# Designing a minibinder against a Mucilaginibacter protein

The target is a carboxypeptidase-like regulatory domain-containing protein from an unclassified Mucilaginibacter.

Target sequence: MTVKTTFKLLALIGCGLFIACKAKKRTPSATLLQGHIYYLSGNQMPGPGRTTGKSRGVKREILIYRPTTSKGTSGQMPLFSQINTKLVARTQSNASGYYQVKLPAGKYSVFIKEENGFFAAEADGEEHLNPVVIPAGHPLTKDFTITLHAAF

Starting binder: SGKIRNRYEYEKLKANFRERMRYVRRYARRGELAEARELERLIKEYMKEMGVDFEELKRIVAAE

All structures and binding effects here are computed estimates that experiments would have to confirm.

## The target loop around Pro46

Round 1 changes binder glutamate 19 to threonine, arginine 20 to proline, leucine 42 to alanine and methionine 47 to glutamine. The predicted effect is strongly affinity-reducing, with no reliable pose. Arg20 normally hydrogen-bonds to target Asn43 and the backbone of Met45, Pro46 and Pro48. Proline cannot do this and may kink the first helix. The starting binder remains the working design.

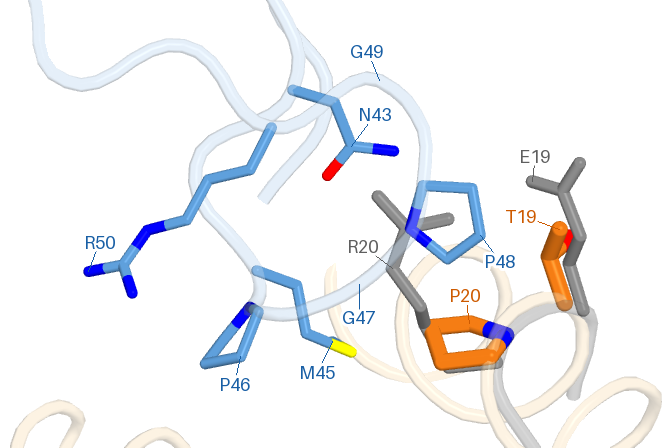
Arginine 20 to proline and glutamate 19 to threonine, overlaid on the earlier pose near target Asn43 to Arg50, with old side chains gray, new ones orange and target residues blue. Each close-up shows one of several predicted models, with close polar atoms joined by dashes; the text counts only contacts that most of the models share.

Round 2 changes isoleucine 4 to leucine, tyrosine 8 to proline, arginine 20 to methionine and leucine 42 to isoleucine. The variant is a much weaker predicted binder and is dropped. Its placement is uncertain, but methionine lacks arginine's hydrogen-bonding tip, and proline removes the ring that rests on target Met77, Pro78 and Ala121.

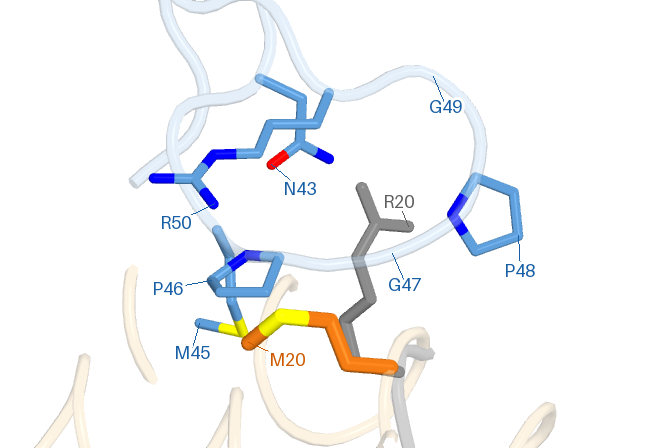
Arginine 20 to methionine, overlaid on the earlier pose near target Met45 to Pro48.

Round 3 changes asparagine 6 to aspartate, asparagine 16 to valine, arginine 20 to isoleucine and tyrosine 46 to lysine. These mutations are likely very detrimental to binding and are not kept. No dependable complex emerges. Binder Asn16 and Arg20 both hydrogen-bond to target Asn43, which their nonpolar replacements cannot do.

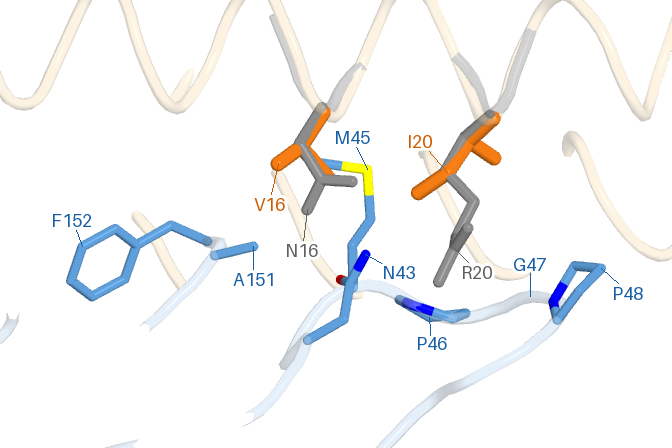
Arginine 20 to isoleucine and asparagine 16 to valine, overlaid on the earlier pose near target Asn43, Met45 and Phe152.

## Target Ala121, Glu122 and Phe152

Round 4 changes arginine 5 to lysine and tyrosine 46 to phenylalanine. The pair is predicted to be about affinity-neutral, and the working design stands. Phenylalanine still packs against target Gln44, Met45, Pro46 and Phe152, suggesting that the ring matters more than the hydroxyl. Position 5 loses its salt bridge to target Glu122, and binder Arg20 its bond to target Asn43, at little apparent net cost.

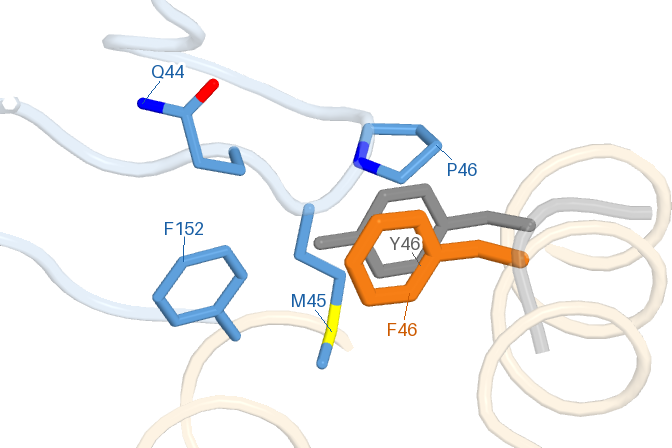
Tyrosine 46 to phenylalanine beside target Gln44, Met45, Pro46 and Phe152.

Round 5 changes isoleucine 4 to methionine and asparagine 6 to valine. This variant is a weaker predicted binder and is set aside. Position 4 shifts from target Phe152 to Met77. Valine loses asparagine's hydrogen bond to the backbone of target Ala121 and finds no lasting contact, plausibly because it has no polar group to offer.

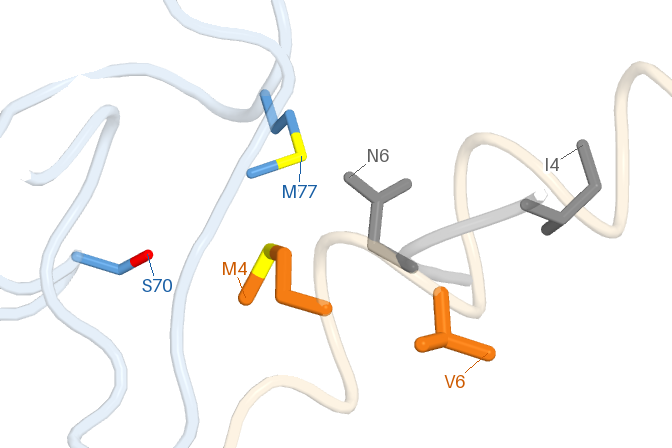
Isoleucine 4 to methionine and asparagine 6 to valine near target Ser70 and Met77, with the old binder overlaid on the new pose.

Round 6 changes isoleucine 4 to methionine, asparagine 6 to serine, lysine 12 to leucine and leucine 13 to phenylalanine. The set is likely beneficial for binding and becomes the working design. Ser6 keeps the bond to target Ala121 and adds packing on Met77 and Glu122, while binder Arg5 gains a backbone hydrogen bond with target Ala123. Met4 and Leu12 touch target Phe152, although position 12 gives up its bonds to the target's Thr147 and Ala150 backbone. Phe13, like the leucine before it, contacts target Met45 and Phe152. No single mutation can take the credit.

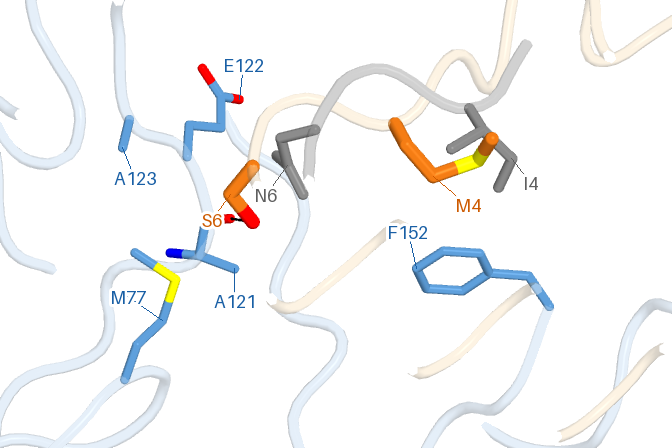
Asparagine 6 to serine and isoleucine 4 to methionine beside target Met77, Ala121, Glu122, Ala123 and Phe152.

## The two helices against target Met45 and Pro46

Round 7 changes glutamate 9 to aspartate, phenylalanine 13 to tyrosine, arginine 20 to phenylalanine and isoleucine 43 to tyrosine. The prediction is a steep loss of affinity, without a trustworthy pose, so none is kept. A phenyl ring cannot replace Arg20's bonds to the target backbone, and Tyr13 may put a hydroxyl against nonpolar target Met45 and Phe152.

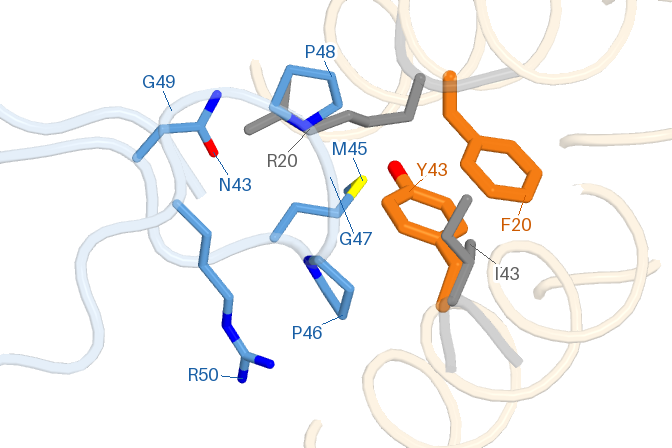
Arginine 20 to phenylalanine and isoleucine 43 to tyrosine, overlaid on the earlier pose near target Met45 to Pro48.

Round 8 changes arginine 5 to valine and tyrosine 46 to tryptophan. The variant is predicted to bind far more weakly and is discarded. Tryptophan reaches the same target residues as tyrosine, Gln44, Met45 and Pro46. Valine loses both the salt bridge to target Glu122 and the backbone bond with Ala123, and nearby binder residues 4, 6 and 9 shed contacts. This suggests a loosened N-terminal loop, though tryptophan's bulk may contribute.

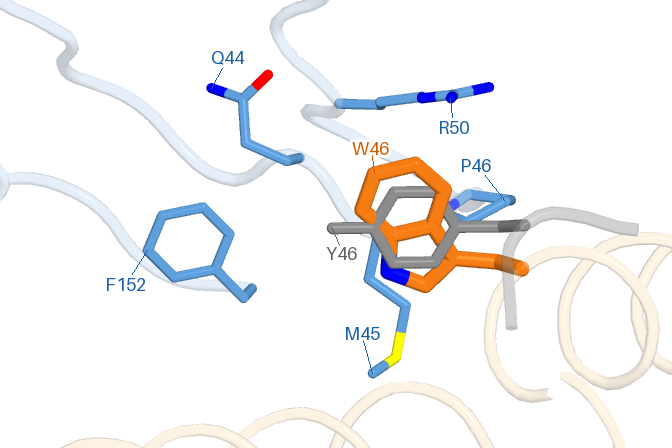
Tyrosine 46 to tryptophan beside target Gln44, Met45, Pro46, Arg50 and Phe152.

Round 9 changes arginine 20 to methionine and methionine 50 to tryptophan. The pair is likely to harm binding severely and is rejected. The model cannot settle on a pose. Binder Met50 only grazes target Phe152, so Arg20's lost hydrogen bonds are the more obvious suspect, but crowding by tryptophan remains possible.

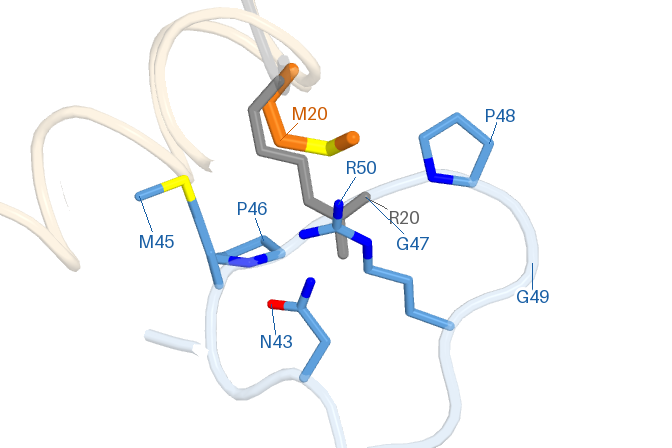
Arginine 20 to methionine near target Asn43 and Met45 to Arg50.

Round 10 changes tyrosine 8 to valine, glutamate 9 to threonine, phenylalanine 13 to methionine and arginine 20 to histidine. The computed effect is sharply affinity-reducing, with no convincing pose, and the working design stays. Histidine can hydrogen-bond but probably lacks arginine's reach along the target loop. Valine and threonine are also poor helix formers.

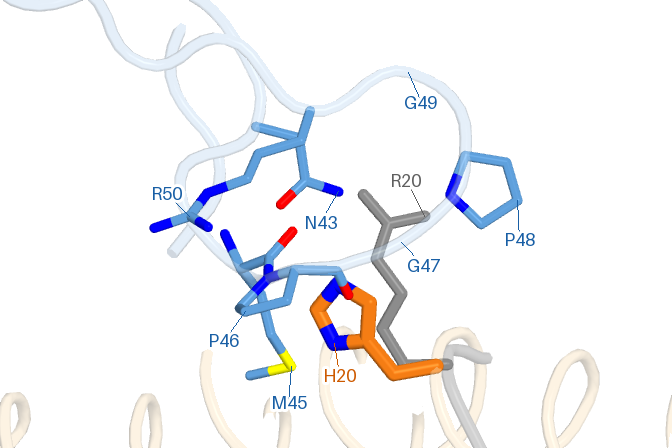
Arginine 20 to histidine, overlaid on the earlier pose near target Met45 to Pro48.

## The surface from target Met77 to Phe152

Round 11 changes tyrosine 8 to methionine and phenylalanine 13 to tyrosine. This is a far weaker predicted binder and is not adopted. The pose becomes unreliable even with binder Arg20 intact. Either losing the ring against target Met77, Pro78 and Ala121 or adding a hydroxyl beside Met45 and Phe152 could be responsible.

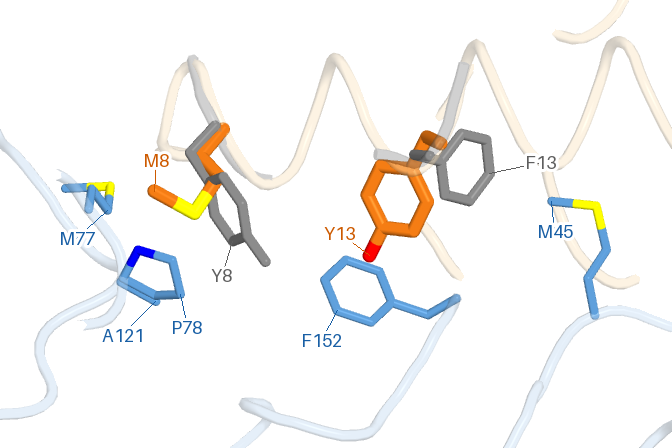
Tyrosine 8 to methionine and phenylalanine 13 to tyrosine, overlaid on the earlier pose near target Met45, Met77, Pro78, Ala121 and Phe152.

Round 12 changes arginine 5 to histidine, glutamate 9 to tyrosine, tyrosine 23 to glutamine and isoleucine 43 to serine. Together they are likely highly detrimental to binding and are dropped. Tyr9 gains packing on target Glu122 and Thr147, plus a hydrogen bond to Thr147. However, position 5 lets go of target Glu122 and Ala123, position 23 leaves Pro48, and position 43 no longer brushes Pro46. These losses may outweigh the new contacts.

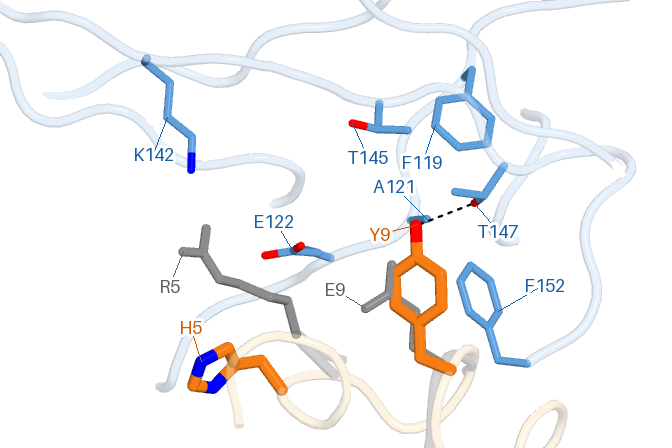
Glutamate 9 to tyrosine and arginine 5 to histidine near target Ala121, Glu122, Thr147 and Phe152.

Round 13 changes leucine 12 to isoleucine and isoleucine 43 to leucine. The pair is predicted to be affinity-enhancing and enters the working design. Ile12 stays against target Phe152. Where Ile43 hardly reached target Pro46, Leu43 packs on both Met45 and Pro46, perhaps because it branches farther from the backbone. That is a plausible source of the gain, though it is not tested alone, and binder Met4 and Asn16 lose packing on target Phe152.

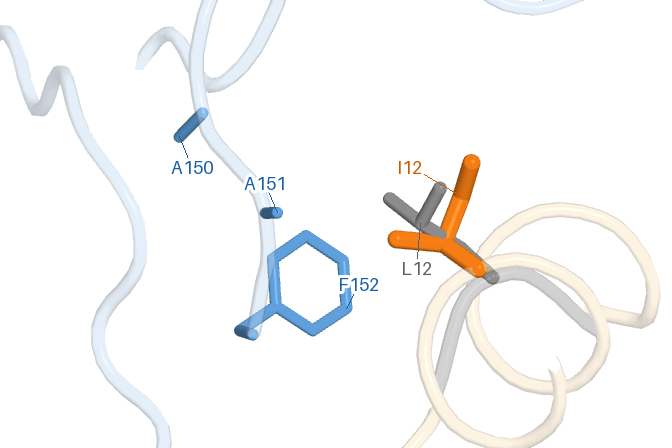
Leucine 12 to isoleucine beside target Ala150, Ala151 and Phe152.

Round 14 changes tyrosine 8 to serine, glutamate 19 to aspartate, leucine 42 to isoleucine and leucine 43 to methionine. The variant is expected to bind much more weakly and is left behind. No credible pose is found. Serine seems too small to cover target Met77, Pro78 and Ala121, and the changes at 42 and 43 may disturb packing on target Pro46.

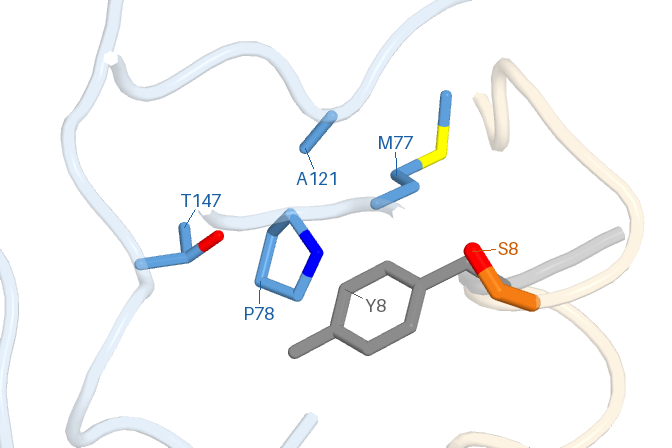
Tyrosine 8 to serine, overlaid on the earlier pose near target Met77, Pro78, Ala121 and Thr147.

## The binder's N-terminal loop and helix faces

Round 15 changes arginine 5 to glutamine, serine 6 to glycine, isoleucine 12 to leucine and phenylalanine 17 to leucine. The set likely weakens binding greatly and is not retained. Gln5 only skims target Glu122 and Ala123, and Gly6 loses serine's bond to target Ala121. Leu17 still meets target Met45, but Leu12 scarcely reaches Phe152. A floppier, less anchored binder loop could explain the decline.

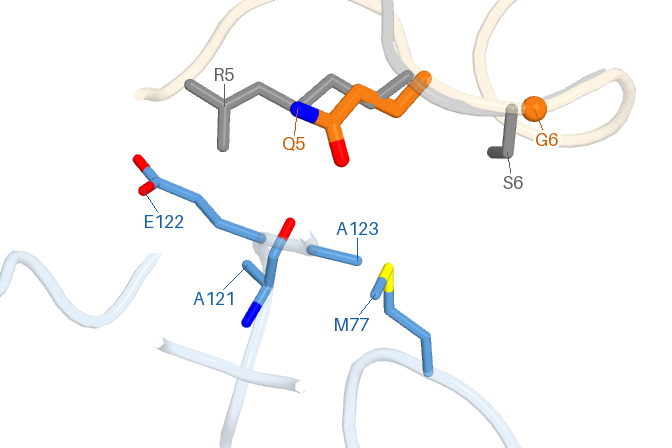
Arginine 5 to glutamine and serine 6 to glycine near target Met77, Ala121, Glu122 and Ala123, with the old binder overlaid on the new pose.

Round 16 changes glutamate 9 to glutamine, phenylalanine 17 to asparagine, leucine 43 to phenylalanine and tyrosine 46 to arginine. The predicted effect is heavily affinity-reducing, with no secure pose, so the working design is unchanged. Binder positions 17, 43 and 46 all pack on target Met45, and polar or charged replacements at 17 and 46 probably suit that greasy side chain poorly.

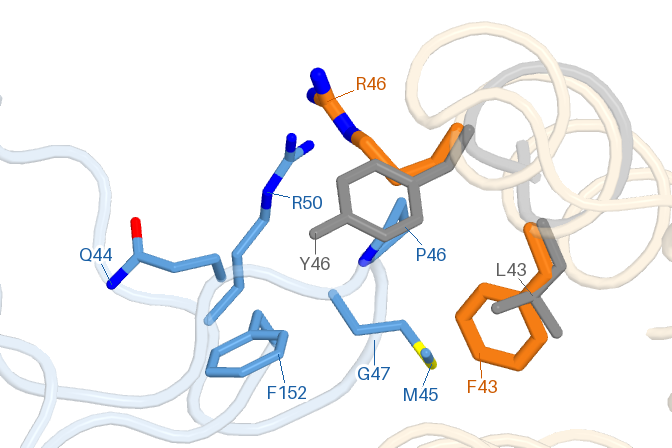
Tyrosine 46 to arginine and leucine 43 to phenylalanine, overlaid on the earlier pose near target Gln44, Met45 and Pro46.

## What the target wants from a binder

The best design is that of round 13, which carries Met4, Ser6, Ile12, Phe13 and Leu43. It has a confidently modelled interface and is predicted to bind far better than the start.

Final binder: SGKMRSRYEYEIFKANFRERMRYVRRYARRGELAEARELERLLKEYMKEMGVDFEELKRIVAAE

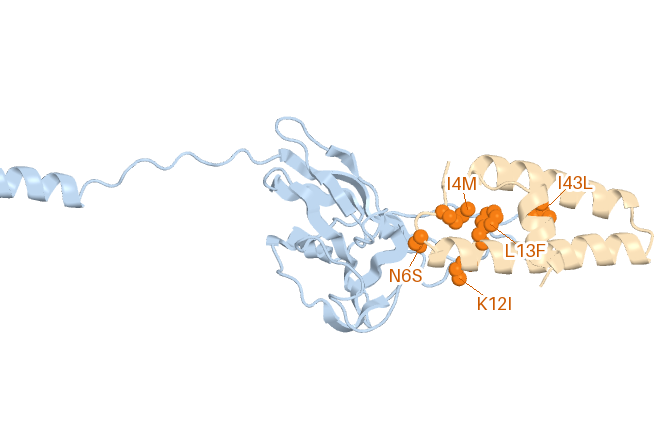
The final complex, with the target pale blue, the binder pale orange and side chains that differ from the start as orange spheres.

The predictions favor arginine at binder position 20, hydrogen-bonding to the backbone of the target's Met45 to Pro48 loop, with binder Asn16 bonding to target Asn43. Every variant lacking Arg20 loses its pose, although each carries other mutations too.

They also favor hydrophobic cover for target Met45, Pro46 and Phe152, supplied by binder Ile12, Phe13, Phe17, Leu39, Leu42, Leu43 and a tyrosine or possibly phenylalanine at 46. Binder Tyr23 rests on target Pro48, and Tyr8 on Met77, Pro78 and Ala121. In the binder's N-terminal loop, a small polar residue such as Ser6 suits the backbone of target Ala121. Binder Arg5 pairs with target Glu122, though lysine appears tolerable in the starting design.

Since mutations are tested in groups, the warnings are inferences: avoid helix prolines, loss of the ring at 8, tyrosine at 13, charge at 46, and valine or glycine in place of the loop's polar anchors.